Substitutions in a nanobody designed against a DUF5655 protein

The target, a DUF5655 domain-containing protein from Bacillota: MDADVLRFFDKMPKALPLYEAFVNKLCSEFDDVTIKVQKTQISFSNTHDFAFVWLPIRKVKGRPDIYIVVSFGLDYQVKDSRIEEVTEPYPKRWTHHVIIQSDSEIDQQLMEWIKQAYSFSLTK

The starting nanobody, numbered sequentially along its chain: EVQLVESGGGLVQPGGSLRLSCAASGFTFSRFTQIGWVRRAPGKGEELVAYISEFVGLTWYADSVKGRFTISADISKNTAYLQMNSLRVEDTAVYYCARIRLFDDDDYEVDYWGQGTLVTVSS

Folding the sequences together gives this model.
Amino acid sequence: MDADVLRFFDKMPKALPLYEAFVNKLCSEFDDVTIKVQKTQISFSNTHDFAFVWLPIRKVKGRPDIYIVVSFGLDYQVKDSRIEEVTEPYPKRWTHHVIIQSDSEIDQQLMEWIKQAYSFSLTK
Amino acid sequence: EVQLVESGGGLVQPGGSLRLSCAASGFTFSRFTQIGWVRRAPGKGEELVAYISEFVGLTWYADSVKGRFTISADISKNTAYLQMNSLRVEDTAVYYCARIRLFDDDDYEVDYWGQGTLVTVSS
Repeated sequence: MDADVLRFFDKMPKALPLYEAFVNKLCSEFDDVTIKVQKTQISFSNTHDFAFVWLPIRKVKGRPDIYIVVSFGLDYQVKDSRIEEVTEPYPKRWTHHVIIQSDSEIDQQLMEWIKQAYSFSLTK
Repeated sequence: EVQLVESGGGLVQPGGSLRLSCAASGFTFSRFTQIGWVRRAPGKGEELVAYISEFVGLTWYADSVKGRFTISADISKNTAYLQMNSLRVEDTAVYYCARIRLFDDDDYEVDYWGQGTLVTVSS
């Protein structure tokens, strides 16, 4: 286990297994991924960043006590009830945020979105 | 197209207060947006003085300003703020609003810089 990852999860160590499940699935599907642990997110990149993991520190009413947010960038807006929020950090590029509170939510639908983000990032 | 426009700078006496504003256009603040205030003073280089990350519930202040400055954001107005109280001569600098990505401690990358607003603290 990377020491930087352990430090990132210090404030919510019970979320670490969710992260590990996500990374294991991501690395099983993609060979060439750079992972960088940053202050407020962990980034996943090929030639550019295509996905992120965020760890909430502050509780938000209506959200689970233990969760991570998986984020991914596309050139279009996904319409799906699982999308907690969509932002446009750059013109015509949309970052989608999905709450993950269990291993079962790291499913084929999520990984298909991640695959699209991976492919989009290669052509940026 | 993306712009960050600061306002609220000026001349103030030691012990005074100023409130800086940073209005964003060309993108919309969200709970995932990270905004920082960076200052540059002659001979001191660049200093990240505060940042806010609403989603992770984190506000951070450099030791030099802790207890005196307060960062906030109003997503509905697409605006970030820096309330600066108990100002000192050493706070004299050009203050920039920035959308940032944070690495570790005060190590960061800037996605977009504002134009800067001058704060002069002088008796």

All structures and binding effects described here are computed predictions, not experimental measurements.

1. With glycine in place of the binder's Ser30, arginine in place of Phe32 and threonine in place of Asp111, predicted affinity decreases. The first two lie in CDR1 and the third in CDR3. Neither design can be placed reliably on the target, so contacts cannot explain the difference. The starting sequence remains the template.

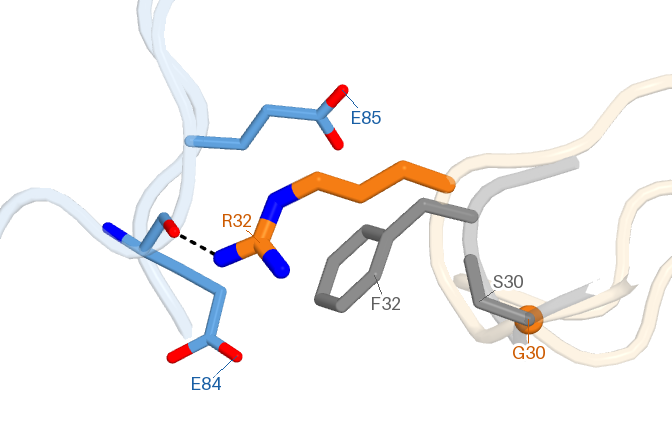
Arginine in place of Phe32 and glycine in place of Ser30, with the old binder overlaid on the new pose, old side chains gray, new ones orange, and target Glu84 and Glu85 blue. The close-ups each come from a single predicted structure, whose polar contacts are dashed; the description keeps to bonds found in a majority of the models.

2. Isoleucine in place of Phe103, in CDR3, improves predicted binding. A credible complex now emerges, in which Ile103 rests against target Gln38 and forms a main-chain hydrogen bond with the backbone of target Lys39. A smaller, β-branched side chain may suit this backbone pairing. The variant becomes the template.

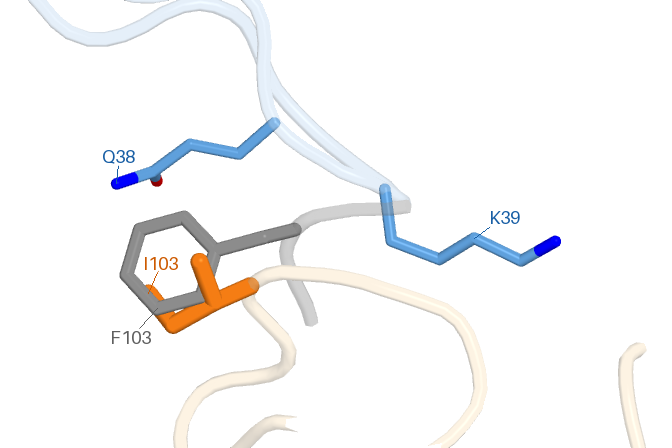
Isoleucine in place of Phe103, with target Gln38 and Lys39.

3. Tyrosine in place of Gln34, with aspartate in place of Ile103, greatly reduces predicted binding. In the template, Gln34 of CDR1 hydrogen-bonds to target Thr40 and Ile103 lies against target Gln38; the variant has no dependable binding mode. Added bulk at one site or added charge at the other could be responsible.

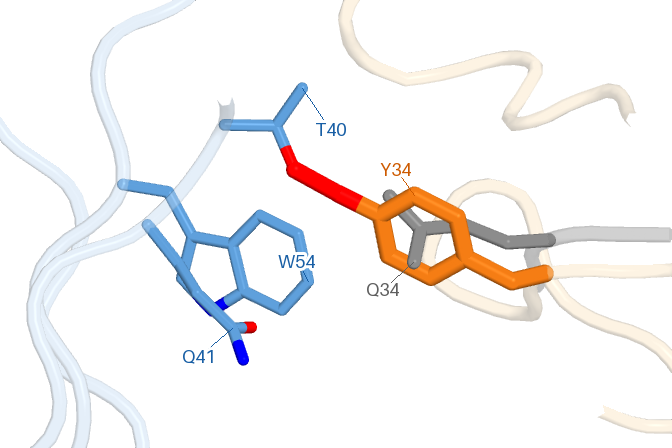
Tyrosine in place of Gln34, with target Thr40, Gln41 and Trp54.

4. With tyrosine in place of Ser53 and tryptophan in place of Tyr112, predicted affinity decreases sharply. Ser53 in CDR2 only grazes target Thr40, while Tyr112 in CDR3 leans on target Tyr90. Enlarging both leaves the binder's placement uncertain, perhaps because one of the new rings lacks room.

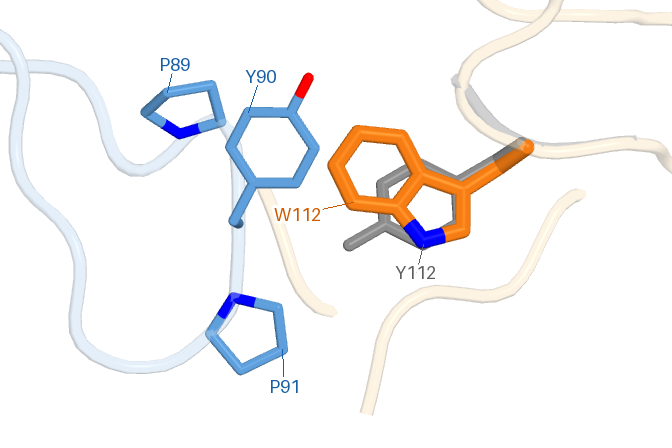
Tryptophan in place of Tyr112, overlaid on the template's pose, with target Pro89, Tyr90 and Pro91.

5. Tyrosine in place of both Gln34 and Leu58 strongly reduces predicted binding. Gln34 supplies a hydrogen bond to target Thr40, whereas Leu58 in CDR2 merely brushes target Lys39 and Thr40. No reliable complex remains. Suspicion falls on Tyr34, shared with variant 3, although neither variant isolates it.

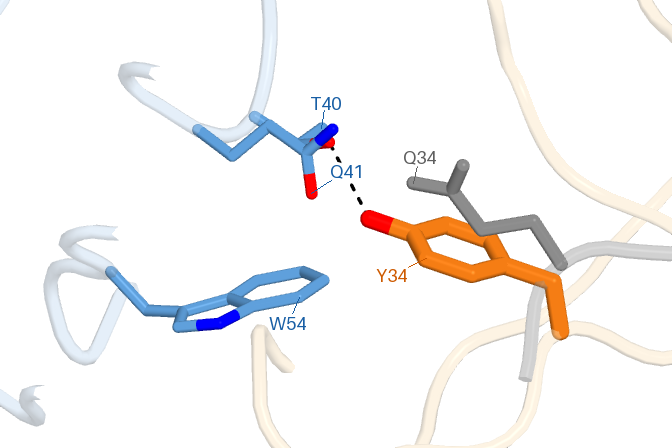
Tyrosine in place of Gln34, beside target Thr40, Gln41 and Trp54.

6. Proline in place of Phe32, alanine in place of Glu54 and methionine in place of Phe55 bring a large decrease in predicted affinity. Both template phenylalanines contact target Trp54 and Val69, and Glu54 in CDR2 forms a salt bridge with target Arg58. The variant cannot be positioned with confidence, plausibly because it gives up both rings and the charge together.

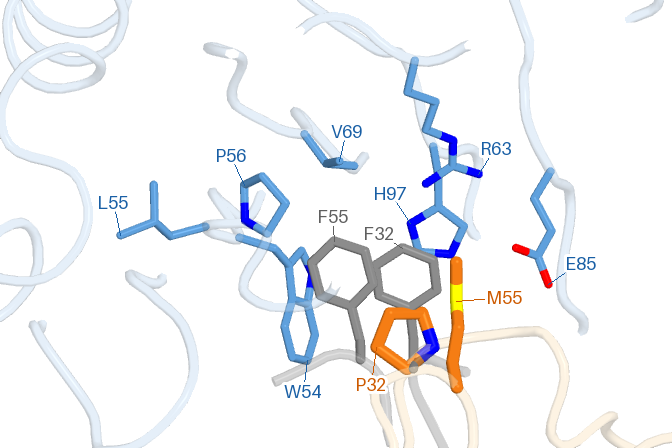
Methionine in place of Phe55 and proline in place of Phe32, overlaid on the template's pose, with target Trp54, Pro56, Val69 and His97.

7. With histidine in place of Phe32 and glutamine in place of Glu54, predicted binding is greatly reduced. Histidine offers a more polar ring to target Trp54 and Val69, and neutral glutamine cannot keep the salt bridge with target Arg58. Either might matter, but the modelled complex is too uncertain to tell.

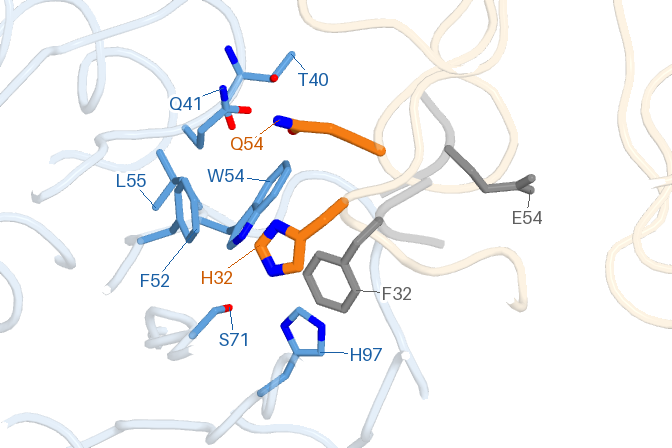
Histidine in place of Phe32 and glutamine in place of Glu54, overlaid on the template's pose, with target Thr40, Trp54 and His97.

8. Leucine in place of Phe32, with isoleucine in place of Leu102, decreases predicted affinity steeply. Phe32 sits among target Trp54, Val69, Glu85 and His97, and Leu102 in CDR3 meets target Lys39 and Thr40. Both replacements are hydrophobic, yet no well-defined complex survives, suggesting that shape or aromatic character also counts. Variant 2 is still the template.

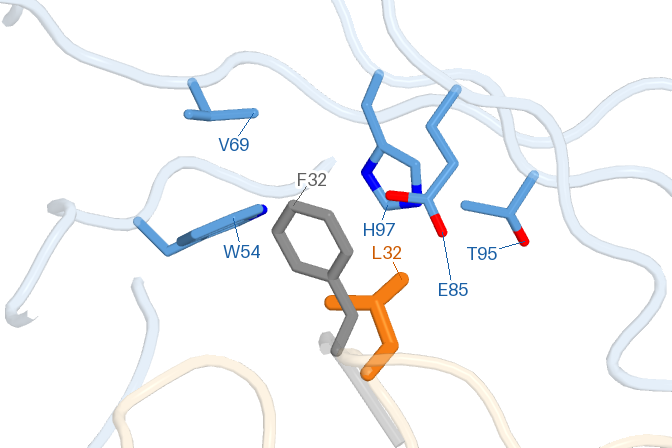
Leucine in place of Phe32, with target Trp54, Val69, Glu85 and His97.

9. With glutamine in place of both Arg31 and Val56, predicted affinity increases. Arg31 in CDR1 pairs with target Glu85 but lies near the like-charged target Arg63; Gln31 hydrogen-bonds to both, presumably relieving repulsion. In CDR2, Gln56 keeps valine's contacts with target Thr40 and Ile57 and adds a hydrogen bond to the Thr40 backbone. Either substitution may contribute, and both enter the template.

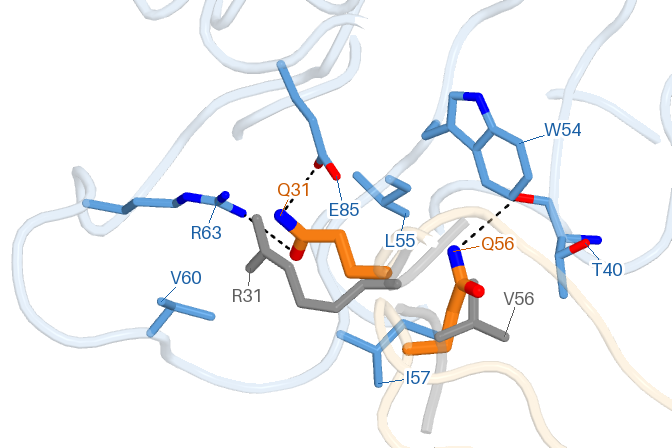
Glutamine in place of Val56 and Arg31, with target Thr40, Ile57, Arg63 and Glu85.

10. Glutamine in place of both Arg101 and Leu102, in CDR3, reduces predicted binding. Position 101 exchanges a salt bridge with target Asp49 for a backbone hydrogen bond with target Gln41. Position 102 leaves target Lys39 and hydrogen-bonds to target Gln38 and Asp49. The new polar contacts apparently do not repay the lost ion pair and nonpolar packing.

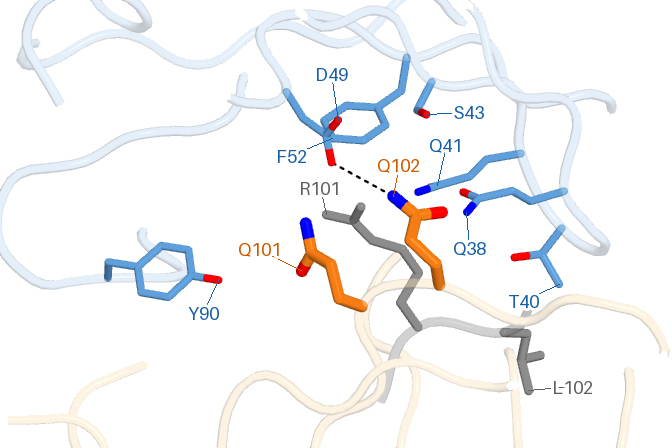
Glutamine in place of Leu102 and Arg101, with target Gln38, Gln41 and Asp49.

11. With glutamate in place of Phe55 and tyrosine in place of Ile103, predicted affinity decreases markedly. Glu55 gains a salt bridge with target Arg63 and still touches target Pro56, but loses the ring's contacts with target Trp54, Leu55 and Val69. The binder's Gln56 also loses its bond to target Thr40. Since Tyr103 preserves isoleucine's contacts, lost hydrophobic cover at position 55 seems the likelier cause.

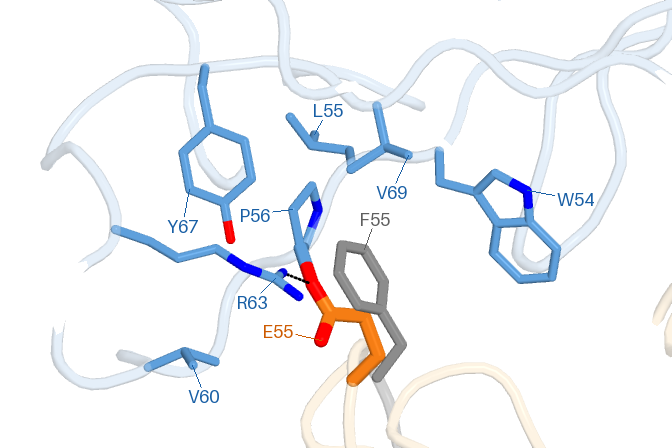
Glutamate in place of Phe55, with target Trp54, Pro56, Arg63 and Val69.

12. Arginine in place of Gln31 and glycine in place of Gln56 leave predicted binding much reduced. Arg31 forms salt bridges with target Glu84 and Glu85 but again approaches target Arg63. Gly56 lacks the bond to target Thr40 and scarcely reaches target Ile57. The added ion pairs seem insufficient to offset these costs.

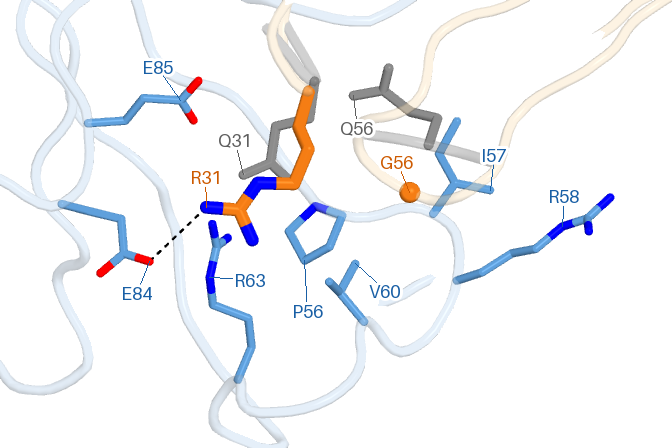
Glycine in place of Gln56 and arginine in place of Gln31, with target Ile57, Arg63, Glu84 and Glu85.

13. Tyrosine in place of Phe32, with isoleucine in place of Leu102, improves predicted binding. Tyr32 retains contact with target Trp54, Val69, Glu85 and His97, while Ile102 touches target Thr40 as well as Lys39. Because Ile102 is accommodated here, the loss in variant 8 probably stems from Leu32. This variant is the new template.

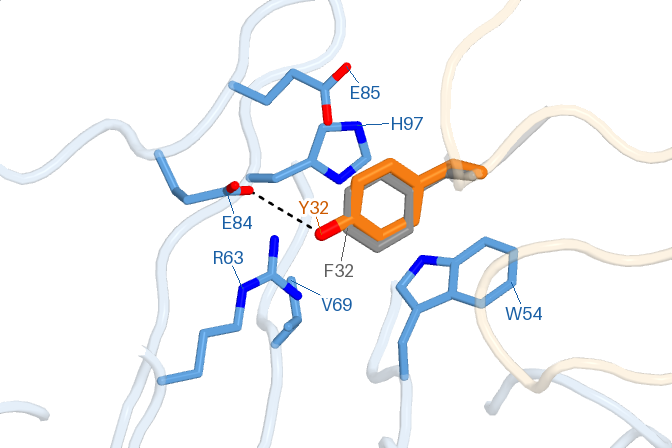
Tyrosine in place of Phe32, with target Trp54, Val69, Glu85 and His97.

14. With isoleucine in place of Gln31 and glutamine in place of Gly57, predicted binding is essentially unchanged. Ile31 gives up the hydrogen bond to target Glu85, while Gln57 in CDR2 lies against target Arg58, which glycine hardly reaches. Other hydrogen bonds rearrange, and gains may simply balance losses. Neither substitution is kept.

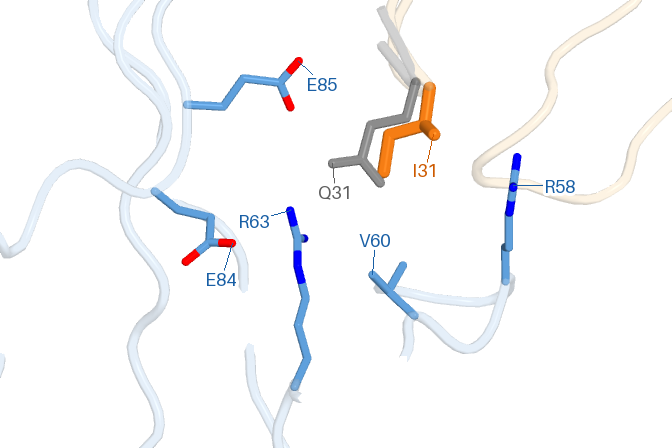
Isoleucine in place of Gln31, with target Arg58, Val60, Arg63 and Glu85.

15. Leucine in place of Ser53, isoleucine in place of Phe55 and serine in place of Gly57 increase predicted affinity. Leu53 reaches target Thr40 and Trp54, and Ser57 meets target Arg58. Ile55 keeps contact with target Trp54 and Pro56, while its backbone hydrogen-bonds to that of target Ile57 and Arg58. This fit of CDR2 appears to outweigh several lost contacts, including the salt bridge from the binder's Glu54. All three join the template, their separate contributions unresolved.

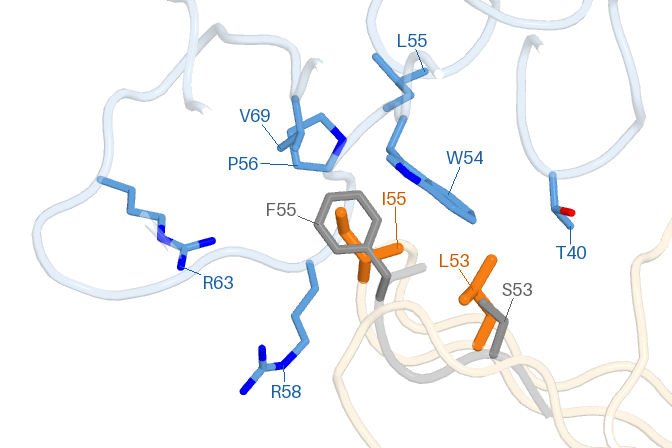
Isoleucine in place of Phe55 and leucine in place of Ser53, with target Thr40, Trp54, Pro56 and Arg58.

16. With phenylalanine in place of Tyr32, predicted binding is reduced. Both rings contact target Trp54, Val69 and His97, although the binder's Ile102 loses touch with target Thr40. This single substitution points to a benefit from the hydroxyl group, which the ring's own contacts do not explain. Tyr32 stays.

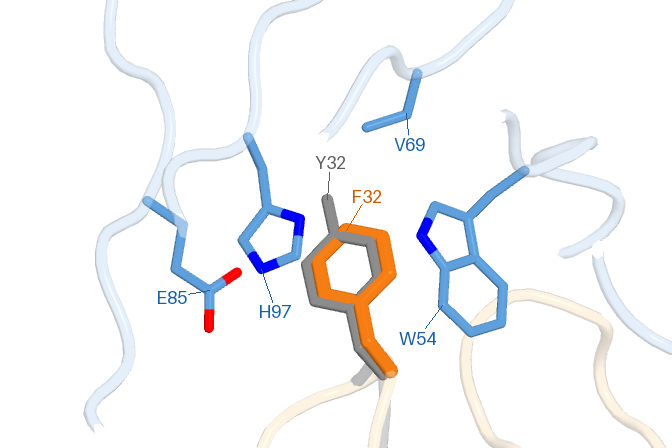
Phenylalanine in place of Tyr32, with target Trp54, Val69, Glu85 and His97.

The best design overall is variant 15, with a confidently modelled interface and predicted binding greatly improved over the start. It carries Gln31, Tyr32, Leu53, Ile55, Gln56, Ser57, Ile102 and Ile103.

Its sequence: EVQLVESGGGLVQPGGSLRLSCAASGFTFSQYTQIGWVRRAPGKGEELVAYILEIQSLTWYADSVKGRFTISADISKNTAYLQMNSLRVEDTAVYYCARIRIIDDDDYEVDYWGQGTLVTVSS

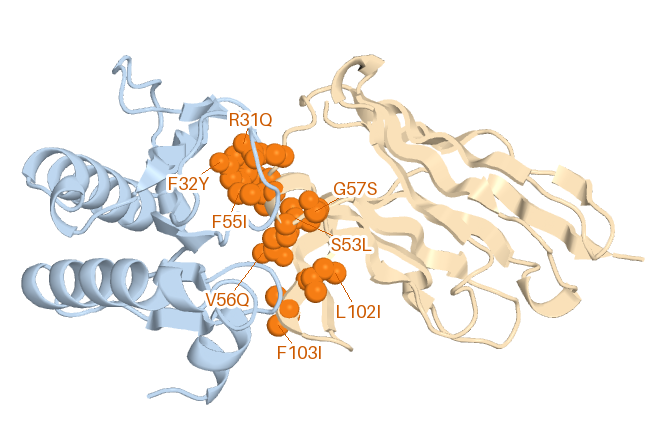
The final complex, with the target pale blue, the binder pale orange and side chains that differ from the start as orange spheres.

The predictions favor a binder that covers the target's hydrophobic patch at Trp54, Pro56 and Val69, using an aromatic ring at position 32, preferably tyrosine, and nonpolar side chains at 53 and 55. Around this patch they favor neutral hydrogen-bonding groups: glutamine at 31 for target Glu85, and at 34 and 56 for target Thr40. Serine at 57 adds contact with target Arg58.

In CDR3, the favored design has isoleucines at 102 and 103 along target Lys39 and Thr40, with backbone pairing at 103. Its Arg101 and Asp105 form salt bridges with target Asp49 and Lys39, respectively, while its Arg99, Asp111 and Tyr112 engage the target's Pro89–Tyr90 loop.

The predictions argue against leucine or proline at 32, tyrosine at 34, glutamate at 55, glycine at 56, a positive charge at 31 beside target Arg63, and loss of the charge at 101. These cautions are inferred from combined substitutions. Together they suggest that a new salt bridge or hydrogen bond is a poor trade on this surface when it costs well-fitted packing.